Researcher: What surface of the target does this antibody Fv cover? The target is toxin HicA from Eubacteriales.

Target: MSTFIKFLLRLCRGPISNDISFDDMSRFLKSIGCSMRKKSGGSHRHFKHPDYEKTITLMENTAIRRYQINDVRELLEHLDMCPEEEE

Starting design: VH: QVQLVQSGGEVKKPGASVKVSCKASGYRYALLDISWVRQAPGQGLEWMGWIDLVRDEIKYAQKVQGRVSMTIDTHTSTANMELRSLRSDDTAVYYCAKEQKYYDSSGKRIYEVVWGQGTTVTVSS VL: DVVMTQSPLSLPVTLGQPASISCRSSQSVKPSKIRLGLSWFQQRPGQSPRRLIYKNSNRDSGVPDRFSGSGSGTDFTLKISRVEAEDVGVYYCMQESQFPFTFGGGTKVEIK

Here is the predicted structure of the unmutated complex.
């Protein structure tokens, strides 16, 4: 199972952890087609996916918060990237 | 919204192998699962198999078990189906197909199956 | 393997009239969270197949509401309430309850 699939499954299901770095999440979002913008000199980073209307906002140099993981999970479900579970 | 484009038609001799490719449009990692279906001339649809990288599952139809390999390259978003030890009854149009479930711009849940255009494989001496 | 038997094999219909296609399975076909159960496909002449129905009775997006699916267990029906000229083609059922997935033999719908 590839590193990408493992990371994807972590985001799609299971307990929301707080040990995901900005760099790891940024790399993942870019790999699935998001573009990143920096609107100001602050730490806010805005990720847009061409097939999704909402913007994912993350904070550079901080760990990814639980609500941000939920925002990414919503994007992944929108893109049909999260499997349904039997049980 | 994925679109599927397949490789071109091929003519093969019995005993050879064929690899049919199926490329998903759009972003990298857009293709994590796919089904393969074939249709011999004038015949019905025949399910050949399915690969799902997220579930770590590969399943093949019994008729082609042992002669078929299905893979997905996630970096190029390209699925490949290889059929070995070809026989004349493997002559068919080969389709790739992917179920899609997504939200459109108005927030409506969309259910569909995207099909490739088909790849004709002809096996003759 | 689950054997899917369709009837009739050929179905000549009059425009504007209803049509009904039967599909029987050799074993029970049940949808679940990860298995679609019974699906119906349409193949117009010279085209790739198109899914009409999944999970026994749900229409795919963009499928006209004149198409409806019903049934459970081993007996399934696809109905077209008012046949249009564009409905000419071959219709297939497929079970996605257990591997290997299997198609029915097809029903050719044509205008008489």
């Amino acid at each position: 199972m590839s590193t990408f699939i493992k990371f994807l499954l972590r985001l799609c299901r299971g307990p929301i952890s707080n040990d995901i770095s900005f760099d790891d999440m940024s790399r993942f979002l870019k790999s699935i087609g998001c573009s990143m913008r920096k609107k100001s000199g602050g730490s806010h980073r805005h990720f847009k996916h061409p097939d999704y209307e909402k913007t994912i906002t993350l904070m550079e140099n901080t760990a990814i918060r639980r609500y941000q993981i939920n925002d990414v999970r919503e994007l992944l479900e929108h893109l049909d990237m999260c499997p349904e579970e039997e049980e | 919204q994925v679109q599927l484009v397949q490789s071109g038609g091929e003519v093969k001799k019995p005993g050879a192998s064929v690899k049919v490719s199926c490329k998903a449009s759009g972003y990298r990692y857009a293709l994590l699962d796919i089904s393969w279906v074939r249709q011999a001339p004038g015949q019905g649809l025949e399910w050949m198999g399915w690969i799902d990288l997220v579930r770590d599952e590969i399943k093949y139809a019994q008729k082609v078990q042992g002669r078929v390999s299905m893979t997905i390259d996630t970096h190029t978003s390209t699925a490949n189906m290889e059929l070995r030890s070809l026989r004349s009854d493997d002559t068919a149009v080969y389709y790739c197909a992917k179920e899609q479930k997504y939200y459109d711009s108005s927030g409506k849940r969309i259910y569909e199956v995207v099909w490739g255009q088909g790849t004709t494989v002809t096996v003759s001496s | 393997d689950v054997v899917m038997t369709q009837s009739p094999l050929s179905l000549p219909v009059t425009l504007g009239q209803p049509a009904s296609i039967s599909c029987r399975s050799s074993q029970s076909v049940k949808p679940s969270k990860i298995r679609l159960g019974l699906s119906w496909f349409q193949q117009r002449p010279g085209q790739s197949p198109r899914r009409l129905i999944y999970k026994n009775s749900n229409r795919d997006s963009g499928v006209p509401d004149r198409f409806s699916g019903s049934g459970s267990g081993t007996d399934f029906t696809l109905k077209i309430s008012r046949v249009e000229a564009e409905d000419v083609g071959v219709y297939y059922c497929m079970q996605e309850s257990q591997f290997p997935f299997t198609f029915g033999g097809g029903t050719k719908v044509e205008i008489k």

Modeller: It covers hydrophobic residues on the N-terminal helix, the end of the C-terminal helix and the acidic tail beyond. Every structure and binding outcome here is computed, not measured. Numbering runs sequentially along each chain; binder residues carry VH or VL, and unprefixed residues are the target's.

Researcher: VH Y29, in CDR-H1, grazes S31 and M81. How does VH Y29→L affect the predicted favourability of binding?

Modeller: It goes down, so the start remains the incumbent, our best design so far. No reliable pose emerges, and such light contacts do not explain the loss.

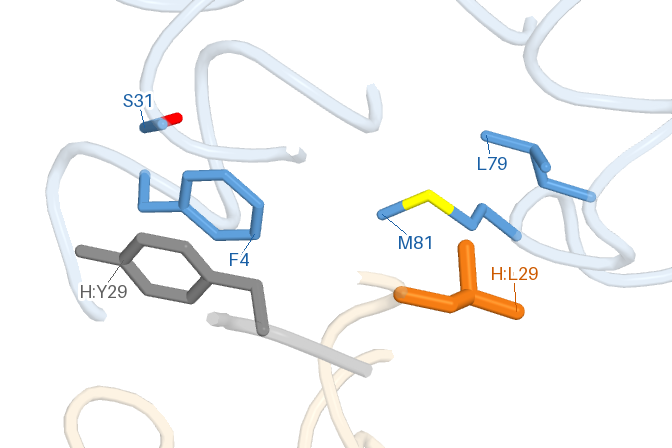
VH Y29→L overlaid on the earlier pose near F4, S31 and M81, with the old side chain gray, the new orange and target residues blue. Here and below, any dashes link polar atoms that lie close in one sampled model; some don't hold up in repeat predictions, and the text doesn't count them.

Researcher: VH R28, next door, brushes S31 and I32. Is VH R28→K predicted to strengthen or weaken binding?

Modeller: Neither; predicted binding stays about the same, and the incumbent stands. Lysine rests against S31, and one long, positive side chain seems to serve as well as the other.

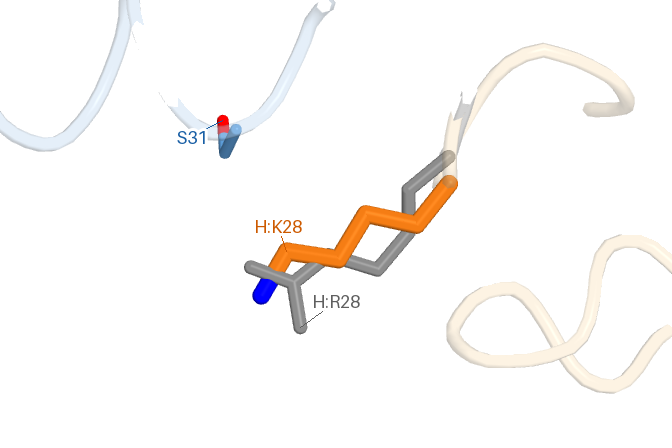
VH R28→K beside S31.

Researcher: VL I34, in CDR-L1, lies against E84, E85 and E86, with a backbone hydrogen bond to E86. Can you tell me whether VL I34→H damages the interface?

Modeller: Yes, binding is expected to suffer. The variant cannot be placed confidently; perhaps a polar ring fits this stretch of tail less well than an aliphatic chain.

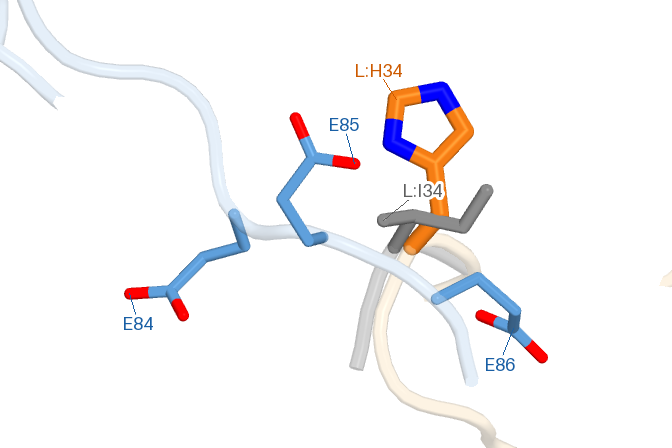
VL I34→H overlaid on the earlier pose near E84, E85 and E86.

Researcher: Back to VH Y29, lightly touching S31 and M81. Briefly: VH Y29→F and predicted binding?

Modeller: Impairs it, leaving no dependable pose. Since keeping the ring is not enough, the tyrosine hydroxyl may matter, though the contacts do not show how.

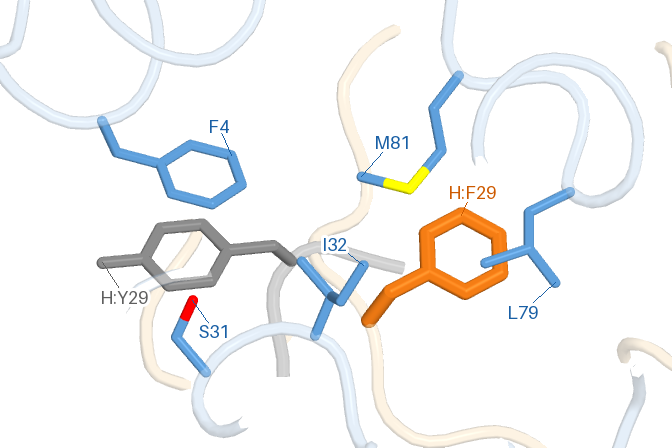
VH Y29→F overlaid on the earlier pose near F4, S31 and M81.

Researcher: VH K101, in CDR-H3, leans on D80. Tell me whether VH K101→N leaves modelled binding better or worse than the incumbent's.

Modeller: Far worse, with no trustworthy pose. Giving up both reach and positive charge beside an acidic tail is a plausible cause.

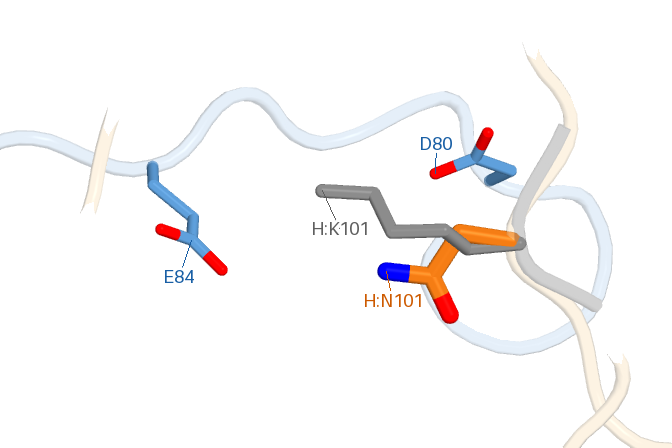
VH K101→N with D80 and E84.

Researcher: VH L53, in CDR-H2, sits against I5. Should I expect VH L53→V to leave binding intact, or change it?

Modeller: Expect it roughly intact; the incumbent keeps leucine. The shorter valine only skims I5, suggesting that close packing from this position contributes little.

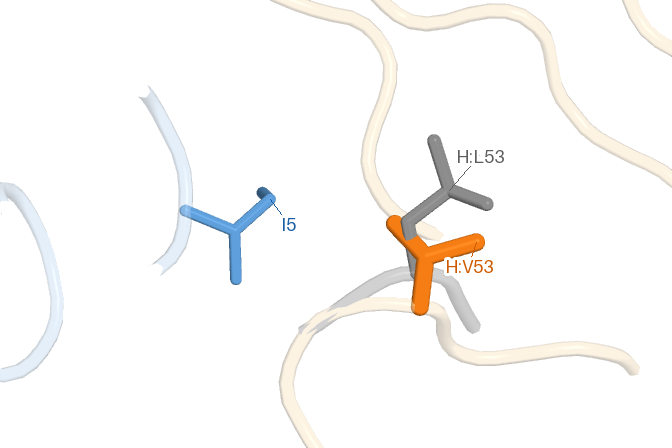
VH L53→V beside I5.

Researcher: VH Y103, in CDR-H3, rests on H78. What does VH Y103→N do to the computed favourability of binding?

Modeller: It goes up, making this the incumbent. VH N103 forms a backbone-to-backbone hydrogen bond with E77 and a backbone hydrogen bond to H78. Salt bridges appear from VH K98 to D80 and VH R109 to E77, while VH Y102 gains packing against D80 and VH K101 loses it. The smaller residue probably lets the loop settle against the helix end.

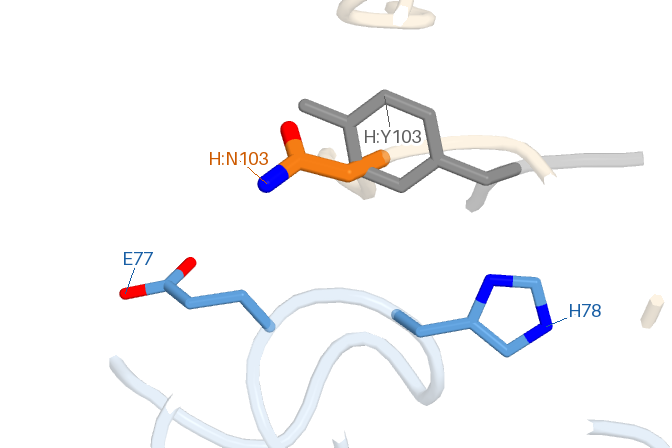
VH Y103→N with E77 and H78.

Researcher: VH V54, in CDR-H2, contacts L9 and P83. Is VH V54→Y predicted to strengthen or weaken binding?

Modeller: Predicted to strengthen it, and the edit is carried forward. Tyrosine lies against M81 and P83 and hydrogen-bonds to the M81 backbone. Elsewhere, VH Q100 meets D80 and VH Y27 leaves I32. A ring with a polar tip likely suits a loop offering both hydrophobic side chains and exposed backbone.

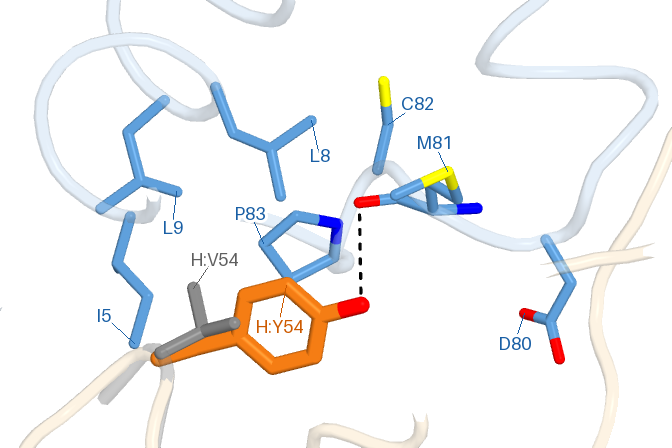
VH V54→Y with L9, M81 and P83.

Researcher: VH L32, in CDR-H1, packs against F4 and I5. Would VH L32→I damage the interface?

Modeller: Yes, predicted binding suffers greatly. Isoleucine touches I5 and L8 instead. VH Y54 trades its M81 contacts for L8 and L9, and VH Q100 loses D80, although VH R28 gains a salt bridge to D51. Branching nearer the backbone may shift how the binder sits on the helix.

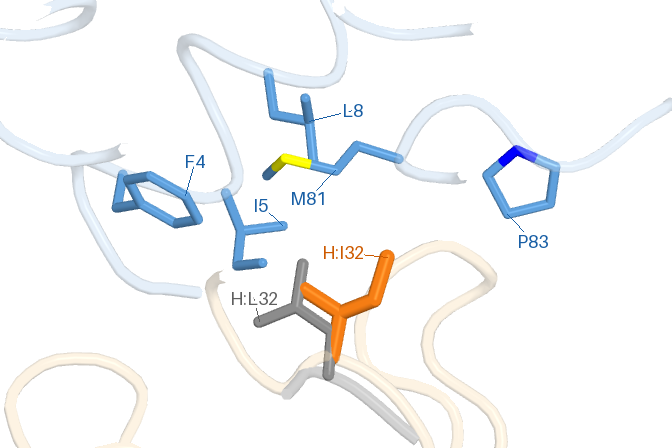
VH L32→I with F4, I5 and L8.

Researcher: VH Y102, in CDR-H3, lies against D80. Briefly: VH Y102→E and modelled binding?

Modeller: Impairs it. Glutamate finds no lasting contact, VH K98 and VH Q100 lose D80, and VH N103 loses its backbone bond with E77. VH Y27 regains I32 and VH K101 regains D80, evidently without compensating. Losing the ring probably hurts, and the acidic surface may repel the new charge.

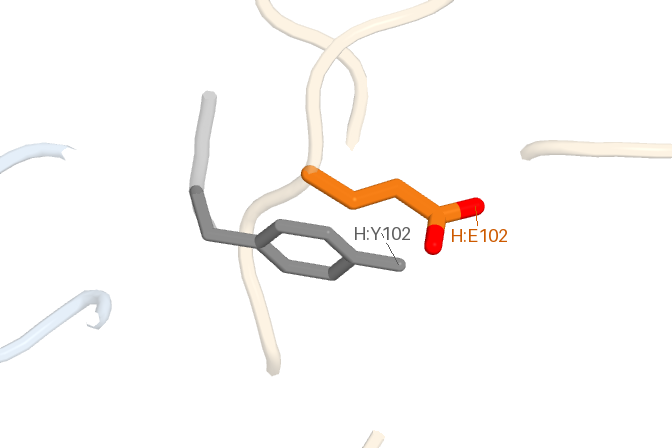
VH Y102→E, with the earlier binder overlaid on the new pose and no target residue near enough to draw.

Researcher: VH N103 touches E77 and makes backbone hydrogen bonds with E77 and H78. Does VH N103→F leave predicted binding better or worse than the incumbent's?

Modeller: Far worse, and the pose is unresolved. With both tyrosine and phenylalanine trailing asparagine, a bulky ring here probably obstructs the loop's approach.

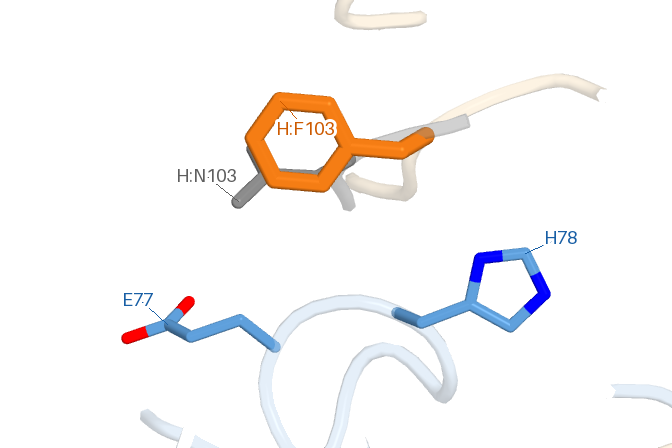
VH N103→F overlaid on the earlier pose near E77 and H78.

Researcher: VH R109, also in CDR-H3, forms salt bridges with E77 and E84. Should I expect VH R109→D to leave binding intact, or change it?

Modeller: Expect a large change for the worse. No convincing pose remains. Aspartate cannot form those bridges and presumably repels both glutamates.

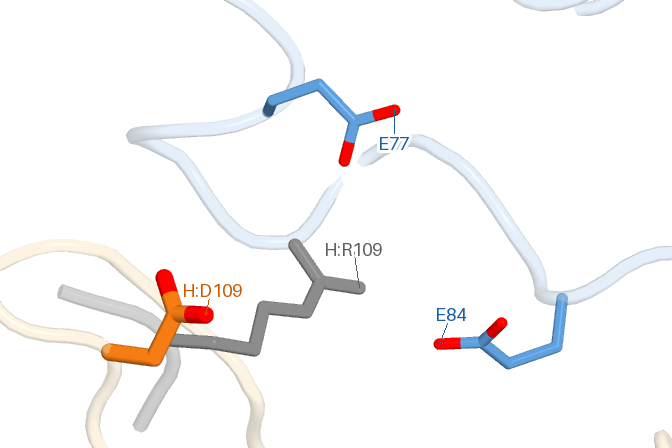
VH R109→D overlaid on the earlier pose near E77 and E84.

Researcher: At this step VL I34 contacts E84 and E86. How does VL I34→T affect the predicted favourability of binding?

Modeller: It goes down. Threonine keeps only E86, while VH L32 loses I5 and VH Q100 loses D80. Together with histidine's result, this suggests that a nonpolar side chain fits better along the glutamates' carbon stems.

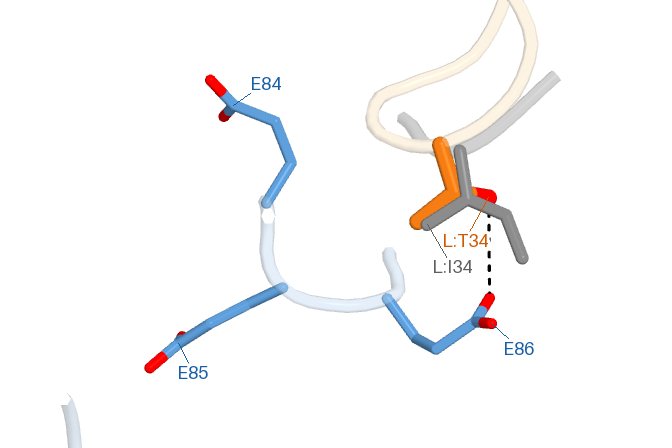
VL I34→T with E84, E85 and E86.

Researcher: VH Q100, in CDR-H3, rests against D80. Is VH Q100→S predicted to strengthen or weaken binding?

Modeller: Predicted to strengthen it, so this becomes the incumbent. Serine hydrogen-bonds to D80, although the VH K98 salt bridge to that residue disappears. A short hydroxyl side chain may meet the carboxylate more neatly than a long, flexible amide.

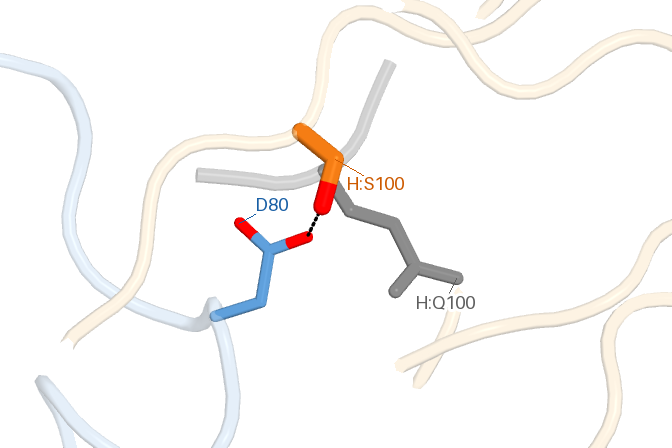
VH Q100→S beside D80.

Researcher: VH Y102 still lies against D80. Can you tell me whether VH Y102→Q damages the interface?

Modeller: Yes, binding is expected to suffer badly. Glutamine merely brushes H78, L79 and D80, and VH N103 loses both backbone bonds, although VH R55 no longer sits near the like-charged R13. Since a neutral replacement also falls short, charge alone is an unlikely explanation; the ring probably braces the loop.

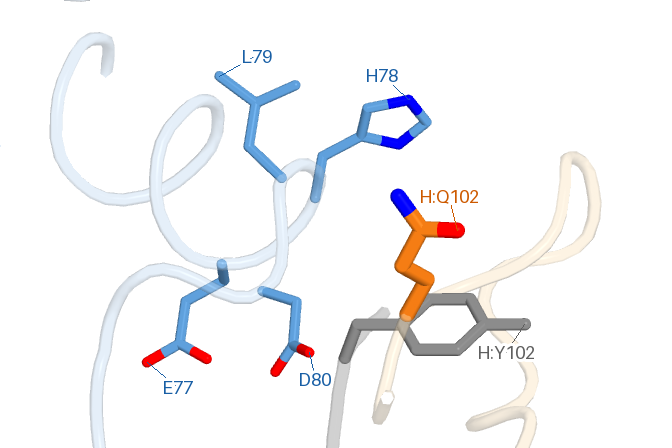
VH Y102→Q with E77, H78, L79 and D80.

Researcher: VH K101 now makes a backbone hydrogen bond to D80 and touches E84. Briefly: VH K101→R and computed binding?

Modeller: Impairs it, so lysine stays. Arginine keeps both contacts and adds a salt bridge to E84. VH R28 gains L79, VH A30 gains M81 and VH R55 parts from R13, but VH Y29 loses F4. These mostly favourable-looking changes do not explain the result.

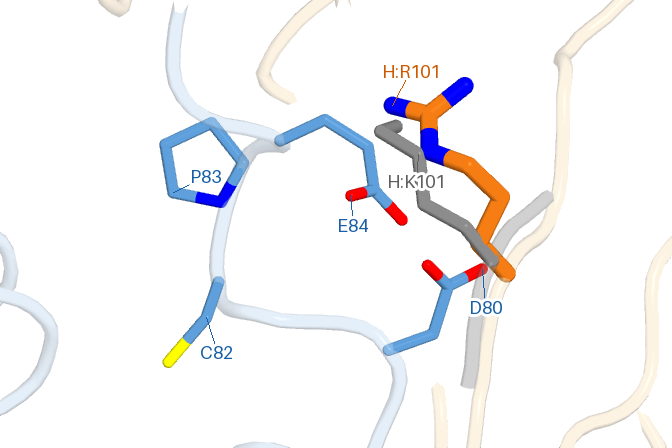
VH K101→R with D80, P83 and E84.

Researcher: Which design comes out best across these steps?

Modeller: The one carrying VH V54→Y/Q100→S/Y103→N. Its predicted binding is far better than the start's, and its interface is modelled with confidence.

Final design: VH: QVQLVQSGGEVKKPGASVKVSCKASGYRYALLDISWVRQAPGQGLEWMGWIDLYRDEIKYAQKVQGRVSMTIDTHTSTANMELRSLRSDDTAVYYCAKESKYNDSSGKRIYEVVWGQGTTVTVSS VL: DVVMTQSPLSLPVTLGQPASISCRSSQSVKPSKIRLGLSWFQQRPGQSPRRLIYKNSNRDSGVPDRFSGSGSGTDFTLKISRVEAEDVGVYYCMQESQFPFTFGGGTKVEIK

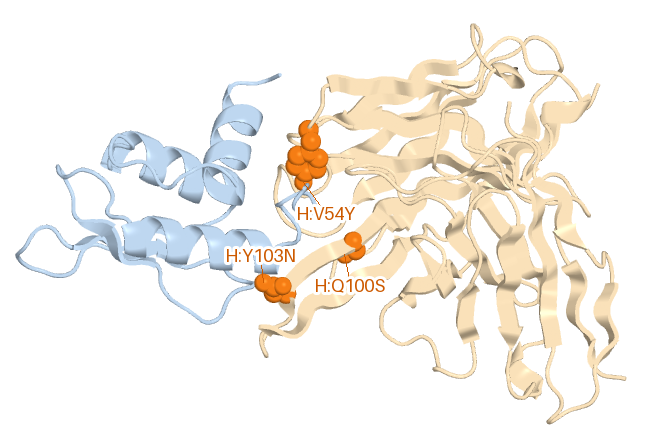
The whole final complex, with the target pale blue, the binder pale orange and side chains that differ from the start as orange spheres.

Researcher: What does this target want from a binder?

Modeller: The predictions favour a CDR-H3 fitted closely to the acidic stretch from E77 to E84. That means a small hydrogen-bonding serine at VH 100 for D80, lysine at VH 101, tyrosine at VH 102, a compact asparagine at VH 103 allowing backbone bonds, and a positive arginine at VH 109 pairing with E77 and E84.

Around that loop, they favour tyrosine at VH 54 against M81 and P83, tyrosine at VH 29 and leucine at VH 32 against the N-terminal helix, and nonpolar isoleucine at VL 34 along the tail. VH 28 and VH 53 each tolerate a conservative edit.

They argue against acidic residues at VH 102 or VH 109, aromatic bulk at VH 103 and polar replacements at VL 34. Even close substitutes at VH 29, VH 32 and VH 101 lower predicted binding, so neither chemical similarity nor an extra salt bridge makes an edit safe.